Binder designs against a DUF2023 family protein

The target was a DUF2023 family protein from Bacteroides.

Target sequence: MGNGGNIPGEVKIFMNHLYEFKKGVRNMVLYTVKREHEGFMTQRLENQDISYIIQEVGETKINLFFGKPECLEAIRHMILRPLNQLTPEEDFILGAMLGYDICQQCKRYCGKRRA

Starting binder sequence: SPFEELLEEIKRKFKKSEKEILKEPDSEKAKKGQQDLFIKLVEIIVRKKEELGLSDEEVHEILKELIKLFVEAIEKIQERENQ

Folding the sequences together gives this model.
Amino acid sequence: MGNGGNIPGEVKIFMNHLYEFKKGVRNMVLYTVKREHEGFMTQRLENQDISYIIQEVGETKINLFFGKPECLEAIRHMILRPLNQLTPEEDFILGAMLGYDICQQCKRYCGKRRA
Amino acid sequence: SPFEELLEEIKRKFKKSEKEILKEPDSEKAKKGQQDLFIKLVEIIVRKKEELGLSDEEVHEILKELIKLFVEAIEKIQERENQ
Repeated sequence: MGNGGNIPGEVKIFMNHLYEFKKGVRNMVLYTVKREHEGFMTQRLENQDISYIIQEVGETKINLFFGKPECLEAIRHMILRPLNQLTPEEDFILGAMLGYDICQQCKRYCGKRRA
Repeated sequence: SPFEELLEEIKRKFKKSEKEILKEPDSEKAKKGQQDLFIKLVEIIVRKKEELGLSDEEVHEILKELIKLFVEAIEKIQERENQ
């Protein structure tokens, strides 16, 4: 018989991200995780009326984006491509939406334009 | 045109709010304010794209100008820190 008491670490991390989003700490979250967790995570988001987008990463992983609808719409076209192929402007917008260190994001952006 | 009107509206809103943000002497609070302003303006642009029927290229140009203004604003705050 299976044991229903053990919660995978990946699920605990997702729940923490969800908690932080619900508290308003973040506008949007990106969580890269094995595909096997997709069903559980999307069901939880749907149950709470939280918008999300799934991006395939190879055959075994996904990028789960969830957050404010306007933030997701701003990035929807960008993530049709792999994230390492974004333009400097797209990369900057994504980093800002995810709440990354703003000084680091500015330095990253300026470096990419010179390159 | 709707593109030019939105671009000028975004610039005006940014510059107006930037003046108020720069009055904040705490550099970390000022940076946070600028980041919040940036995200708010991106959300406005996304809503206006559908409303005004703007192309992806037009929206990209507006976002590019907004990023330029934002980077310059962050640099001003960082320069203030070093004085």

All structures and effects on binding described here were computed, and are presumably reasonable estimates rather than measurements.

Following Q35S/H60S/I67R, the binder was predicted to bind far less tightly than the starting design, which remained the running best. Binder Gln35 had only grazed the target, His60 had rested on target Glu89, and Ile67 had sat against target Glu89, Phe92, Ile93 and Tyr109. The new design could not be placed reliably. A charged arginine probably suited that largely nonpolar patch poorly, but its effect could not be separated from that of the serines.

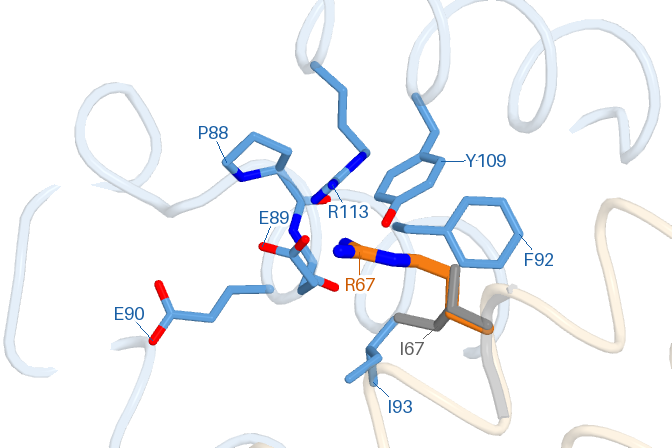
I67R laid onto the earlier pose, with the old side chain gray, the new one orange, and target residues including Glu89, Phe92, Ile93 and Tyr109 blue. Throughout, dashed lines are the polar contacts of just the one model drawn; the text goes by what most predictions agree on, which may be fewer bonds.

Carrying D56F/Q78F, the binder was impaired in predicted binding relative to the running best, and neither swap was kept. On the binder's third helix, Phe56 lay against target His77, which the aspartate had hardly reached. Near that helix's other end, Phe78 lost the glutamine's contact with target Cys103, a loss that may have outweighed the gain.

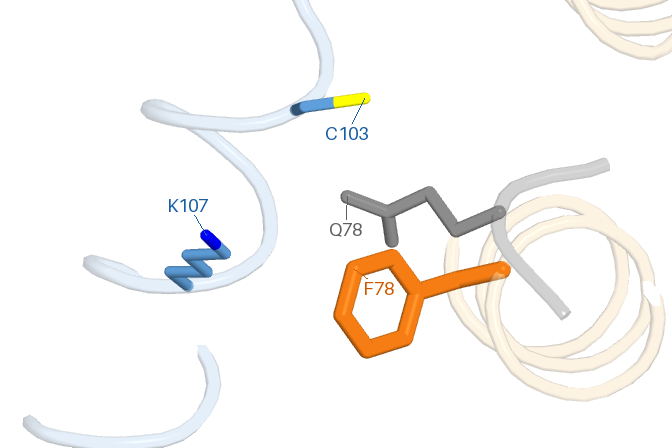
Q78F with target Cys103 and Lys107.

Where D36E/L63Y was made, predicted affinity climbed, and this design became the running best. Binder position 36 had no lasting target contact with either acid, while Tyr63 lay on target Ile93 as the leucine had. Binder Phe38 gained Ile93 as Ile67 lost it, and binder Phe70 and Val71 reached target Cys106. The larger ring may have adjusted how the helices sat, although neither swap was tested alone.

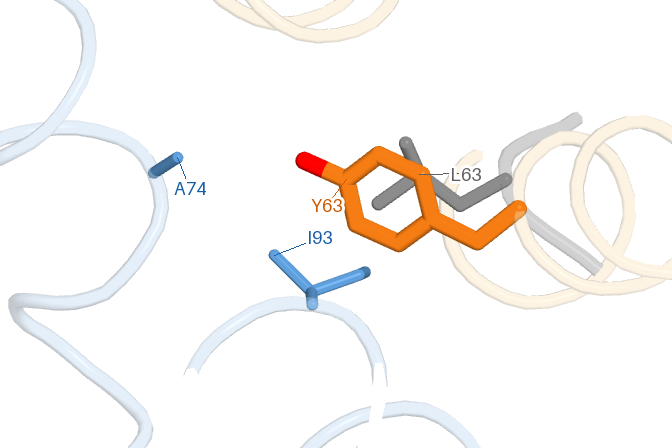
L63Y with target Ala74 and Ile93.

Following V42M/Q78D, the binder was expected to bind far less tightly than the running best, and the design was dropped. On the second helix, Met42 kept the valine's contact with target Met97 and extended to target Ile93, which binder Phe38 lost and Ile67 regained. Asp78 no longer touched target Cys103. Crowding by the longer methionine, the aspartate's shorter reach and charge, or both could have been responsible.

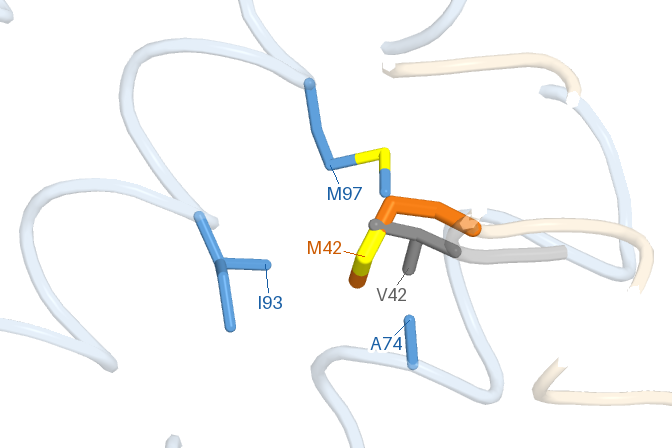
V42M with target Ala74, Ile93 and Met97.

Carrying Q35Y, the binder was improved in modelled binding and became the running best. Binder Gln35, on the second helix, had hydrogen-bonded to the backbone of target Ala96 and touched target Ile102. Tyrosine did both, lay against Ala96 and added a hydrogen bond to target Asn27. Elsewhere, binder Ile39 and Ile67 reached target Ala96 and Ile93 respectively, and binder His60 hydrogen-bonded to target Thr87. A ring with a polar tip plausibly suited this mix of nonpolar surface and polar groups.

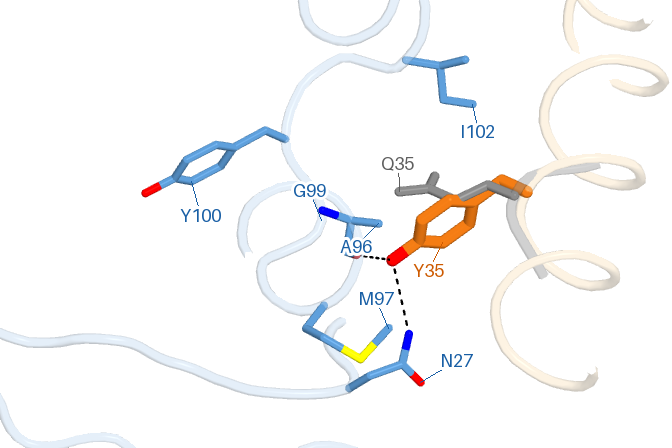
Q35Y with target Asn27, Ala96 and Ile102.

Where I67M was made, computed affinity fell steeply, so isoleucine stayed. Methionine still met target Glu89, Phe92 and Tyr109, but not Ile93. Binder Tyr35 moved its backbone hydrogen bond from target Ala96 to Tyr100, binder Glu43 lost its salt bridge with target Lys68, and binder His60 lost its hydrogen bond to target Thr87. Both side chains are hydrophobic, which suggested that isoleucine's branched, less flexible shape mattered.

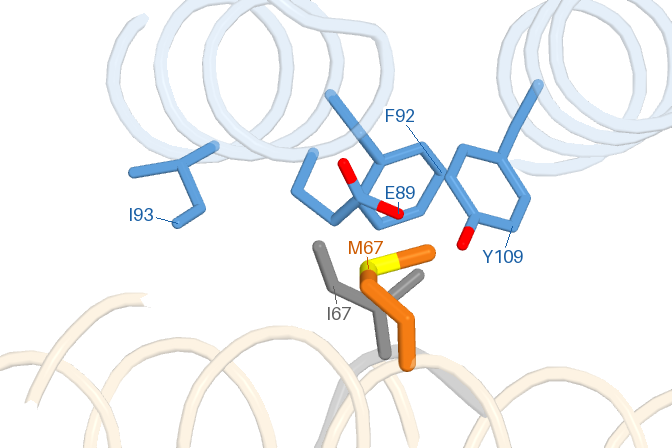
I67M with target Glu89, Phe92, Ile93 and Tyr109.

Following K31V/I39Y, the binder was predicted to bind much less tightly, and the running best stood. Binder position 31 shifted from target Cys103 to Ile102. Tyr39 kept target Met97 but exchanged Ala96 for Asn27 and Cys71, and the salt bridge from binder Glu43 to target Lys68 disappeared. The bulky ring, a helical turn from Glu43, may have disturbed that pairing, though the valine could also have contributed to the outcome.

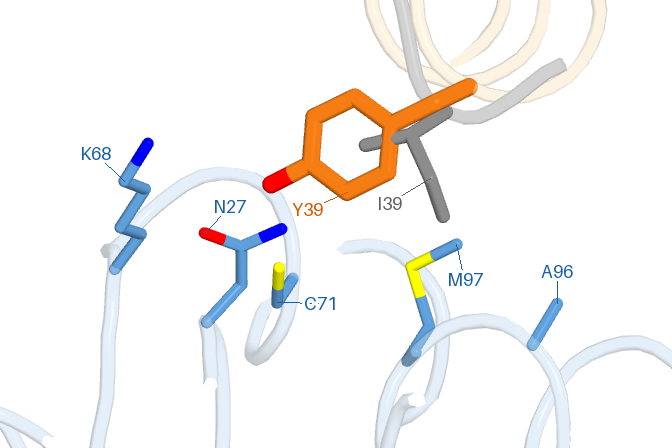
I39Y with target Asn27, Lys68, Cys71, Ala96 and Met97.

Carrying I67A, the binder was severely impaired in predicted binding relative to the running best, and the swap was discarded. Alanine still touched target Phe92 and Tyr109 but fell short of Glu89 and Ile93, and binder His60 lost its hydrogen bond to target Thr87. Binder Val71 reached Tyr109, and binder Lys64 no longer sat near the similarly charged target Arg113, but these changes apparently could not offset the missing bulk.

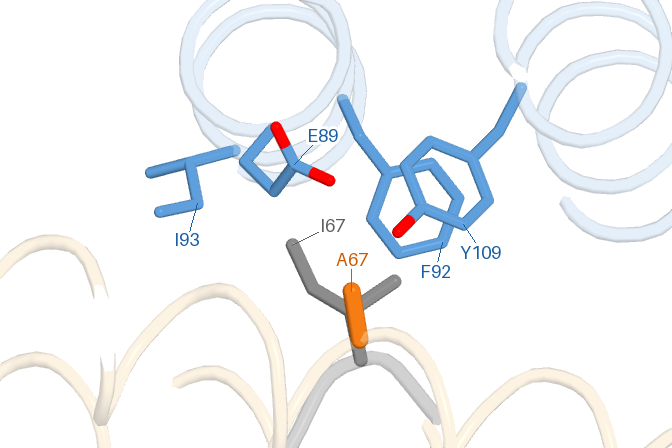
I67A with target Glu89, Phe92, Ile93 and Tyr109.

Where Y35I/I67A was made, modelled affinity dropped below that of the running best, which was retained. Binder Ile35 touched only target Ile102, lacking the hydroxyl for hydrogen bonds to target Asn27 and Ala96, and Ala67 again missed target Glu89 and Ile93. The penalty was nevertheless smaller than for I67A alone. New contacts, including binder Val42 on Ile93 and Tyr63 on Glu89, hinted at repacking but did not clearly explain the difference.

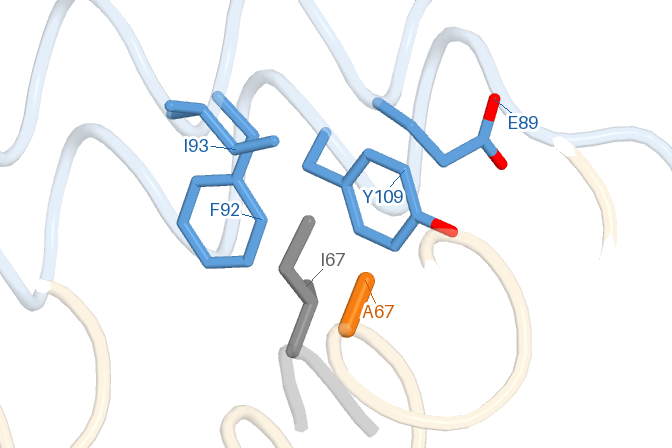
I67A, from the paired swap, with target Glu89, Phe92, Ile93 and Tyr109.

Following V42F/F70R, the binder was expected to bind far less tightly than the running best, and both swaps were dropped. No dependable arrangement of the complex emerged. Binder Val42 had rested on target Met97, and Phe70 on target Phe92, Ile102 and Cys106. A large ring in place of the compact valine and a charge against a hydrophobic patch were both plausible causes.

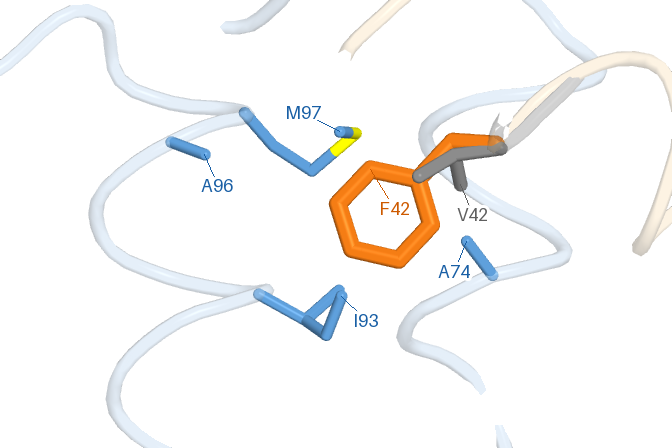
V42F laid onto the earlier pose, with target Ala74, Ile93, Ala96 and Met97.

Carrying K31I/Y35Q/Q78L, the binder was greatly impaired in computed binding, leaving the running best in place. Binder Ile31 met target Ile102 instead of Cys103, as valine had done there. Gln35 kept only target Ile102, without the tyrosine's hydrogen bonds, while Leu78 preserved the contact with Cys103. Binder His60 also lost its bond to target Thr87. Replacing Lys31 had again accompanied a large loss, but other swaps obscured its share.

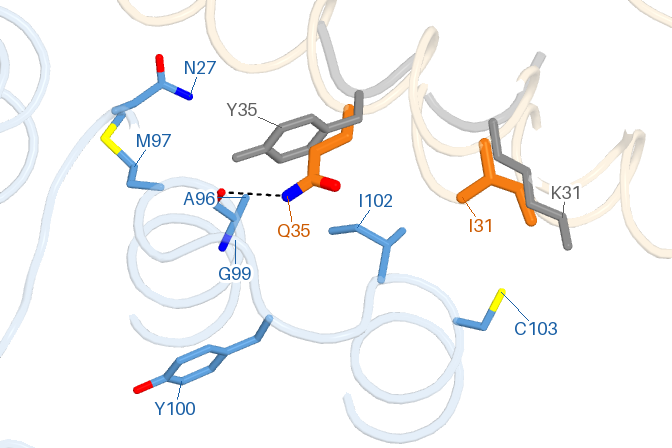
Y35Q and K31I with target Asn27, Ala96, Ile102 and Cys103.

Where Q34L/H60N/Y63L was made, predicted affinity fell far below that of the running best, and the design was set aside. Its position on the target was too uncertain to read contacts from. Binder Gln34 had lacked a regular partner, whereas His60 had hydrogen-bonded to target Thr87 and touched Glu89 and Glu90, and binder Tyr63 had covered target Met78 and Ile93. Removing those rings therefore seemed the likelier cause.

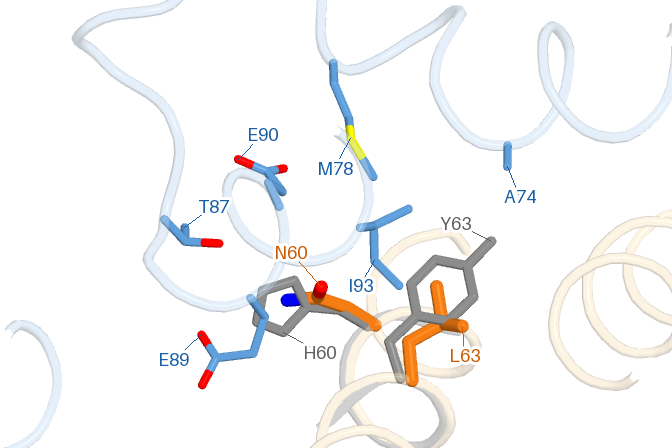
H60N and Y63L laid onto the earlier pose, with target Met78, Thr87, Glu89, Glu90 and Ile93.

Following R47K, the binder was predicted to bind about as tightly as the running best, which kept its arginine. Binder Arg47 had formed a salt bridge with target Glu70, while the shorter lysine found no stable partner despite its equal charge. The bridge apparently contributed little, as is common for ion pairs that compete with water.

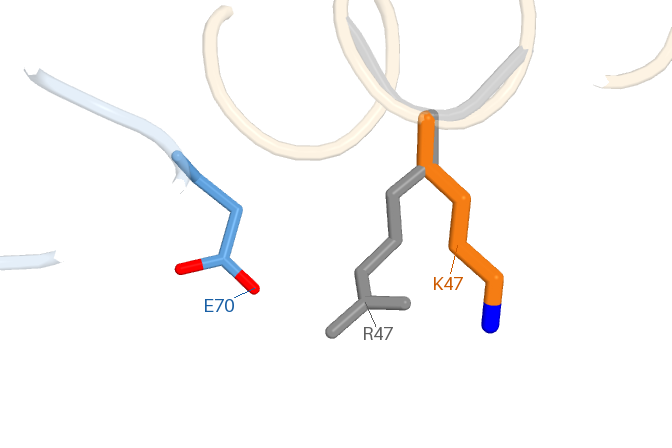
R47K with target Glu70.

Carrying Y35Q/E43I/F70M, the binder was improved in predicted binding and became the running best. Binder Gln35 kept target Ile102 and the hydrogen bond to the Ala96 backbone, while binder Glu36 took over bonding to target Asn27. Ile43 gave up the salt bridge with target Lys68 but still lay on target Glu70, no longer setting acid beside acid. Met70 held target Phe92 and Ile102 but not Cys106. Binder Val42 gained target Ile93 as Ile67 lost it, and binder Arg47 paired with target Glu73. Binder His60 lost its bond to target Thr87, and binder Lys64 was no longer close to target Arg113. Reduced charge repulsion may have helped, but no single swap could be credited.

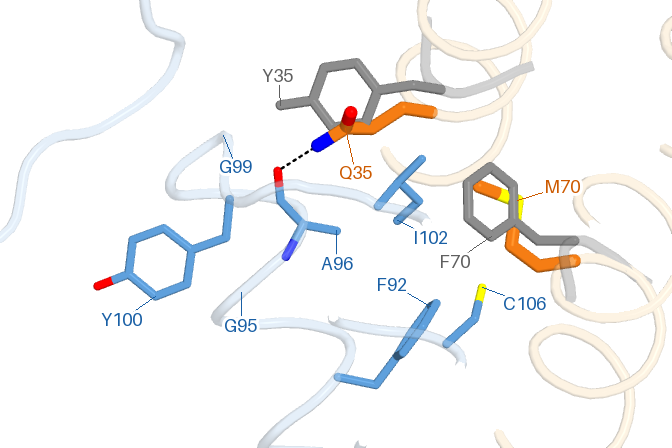
Y35Q and F70M with target Phe92, Ala96, Ile102 and Cys106.

Where I74V was made, computed affinity was essentially preserved, and the running best stood. Valine, late in the binder's third helix, touched target Ile102, Cys103 and Cys106 just as isoleucine had. The extra methyl group seemed dispensable here.

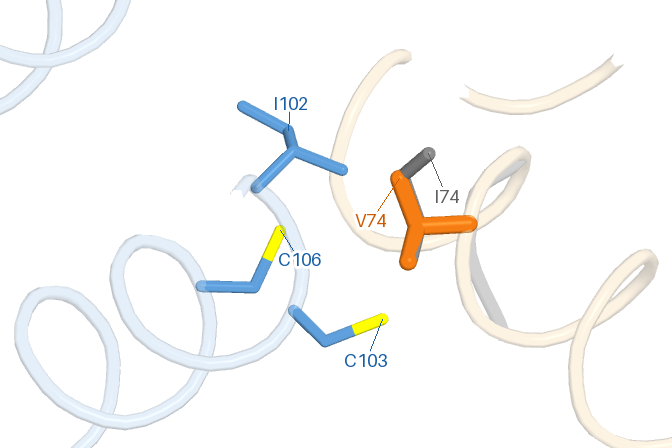
I74V with target Ile102, Cys103 and Cys106.

Following K64I, the binder was expected to bind roughly as tightly as the running best, and the swap was not carried forward. Both side chains rested on target Glu89. The lysine had formed no salt bridge with it, which may explain why losing the charge mattered so little.

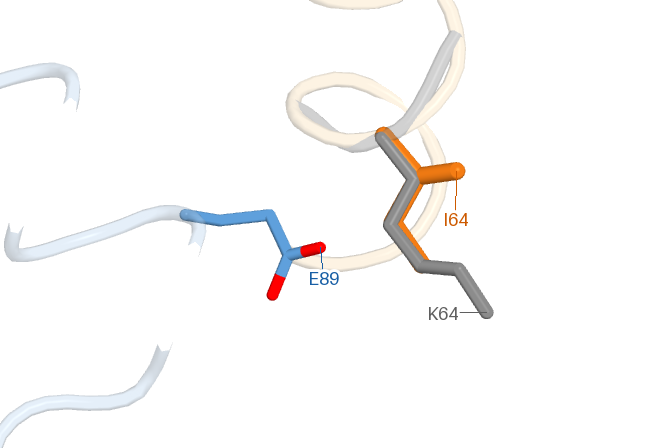
K64I with target Glu89.

Carrying R47W, the binder was about unchanged in modelled binding, so the running best kept Arg47. Tryptophan lost the salt bridge with target Glu73 and made no lasting contact of its own. Binder His60 gained a hydrogen bond to target Glu89, while binder Tyr63 lost touch with that residue. As with lysine, the result suggested that a salt bridge from position 47 was optional.

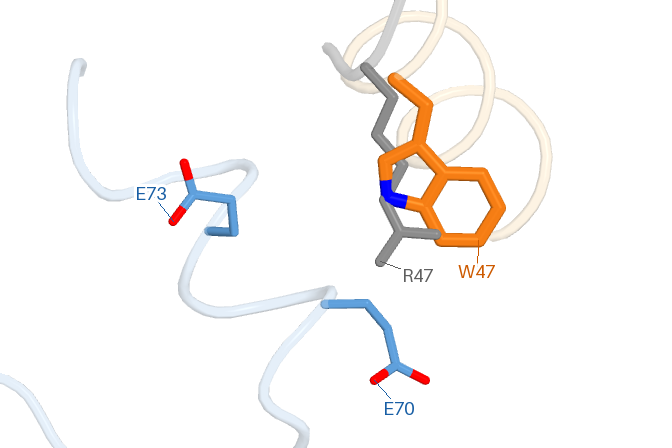
R47W with target Glu70 and Glu73.

Where F38L/I74M was made, predicted affinity held near that of the running best, and neither swap was adopted. Binder Leu38 kept target Phe92 but lost Ile93 and Ala96, and binder Met74 kept target Ile102 and Cys106 but lost Cys103. Binder Arg47 settled against target Glu73, and His60 hydrogen-bonded to target Glu89. Those gains may have compensated, or the remaining hydrophobic contacts may have sufficed.

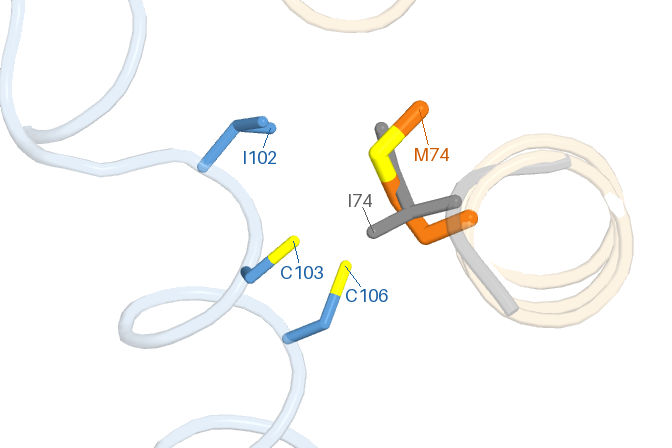
I74M with target Ile102, Cys103 and Cys106.

The best design overall was the one produced by Y35Q/E43I/F70M. It differed from the start by D36E/E43I/L63Y/F70M, position 35 having returned to glutamine. It was predicted to bind far better than the start, with a confidently modelled interface.

Final binder sequence: SPFEELLEEIKRKFKKSEKEILKEPDSEKAKKGQQELFIKLVIIIVRKKEELGLSDEEVHEIYKELIKLMVEAIEKIQERENQ

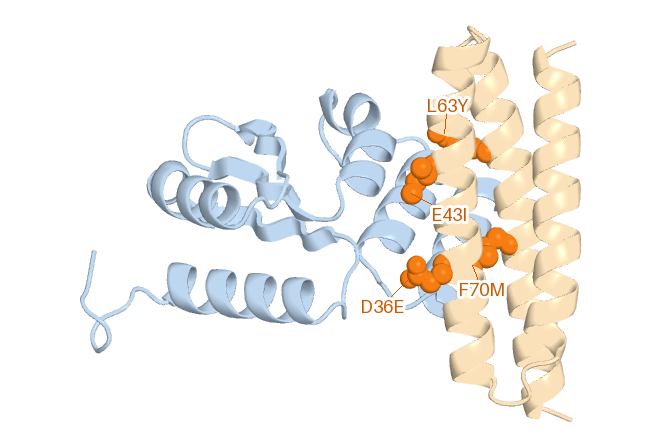
The whole final complex, with the target pale blue, the binder pale orange and the side chains that differ from the start as orange spheres.

The predictions favored a binder whose second and third helices laid nonpolar side chains over target Phe92, Ile93, Ala96, Met97, Ile102, Cys106 and Tyr109. The clearest preference was for isoleucine at binder position 67, where methionine and alanine each cost heavily. Around it, the best design used Phe38, the branched Ile39 and Val42, Tyr63, Met70, Val71 and Ile74. Phenylalanine also served at 70, and positions 38 and 74 tolerated the other hydrophobic residues tried.

Beside that patch, the predictions favored a side chain at binder position 35 able to hydrogen-bond to the backbone of target Ala96, with either Tyr35 or Glu36 reaching target Asn27. Tyrosine beat glutamine in the only direct comparison. The best design also placed Ile43 against target Glu70, His60 against target Thr87 and Glu89, and Lys31 and Gln78 against target Cys103. Binder positions 47 and 64 were permissive.

Besides replacing Ile67, the binder changes to avoid, judged only from combined swaps, were arginine in the hydrophobic patch, larger side chains at 39 or 42, smaller ones at 60 or 63, and the loss of Lys31 or Gln78.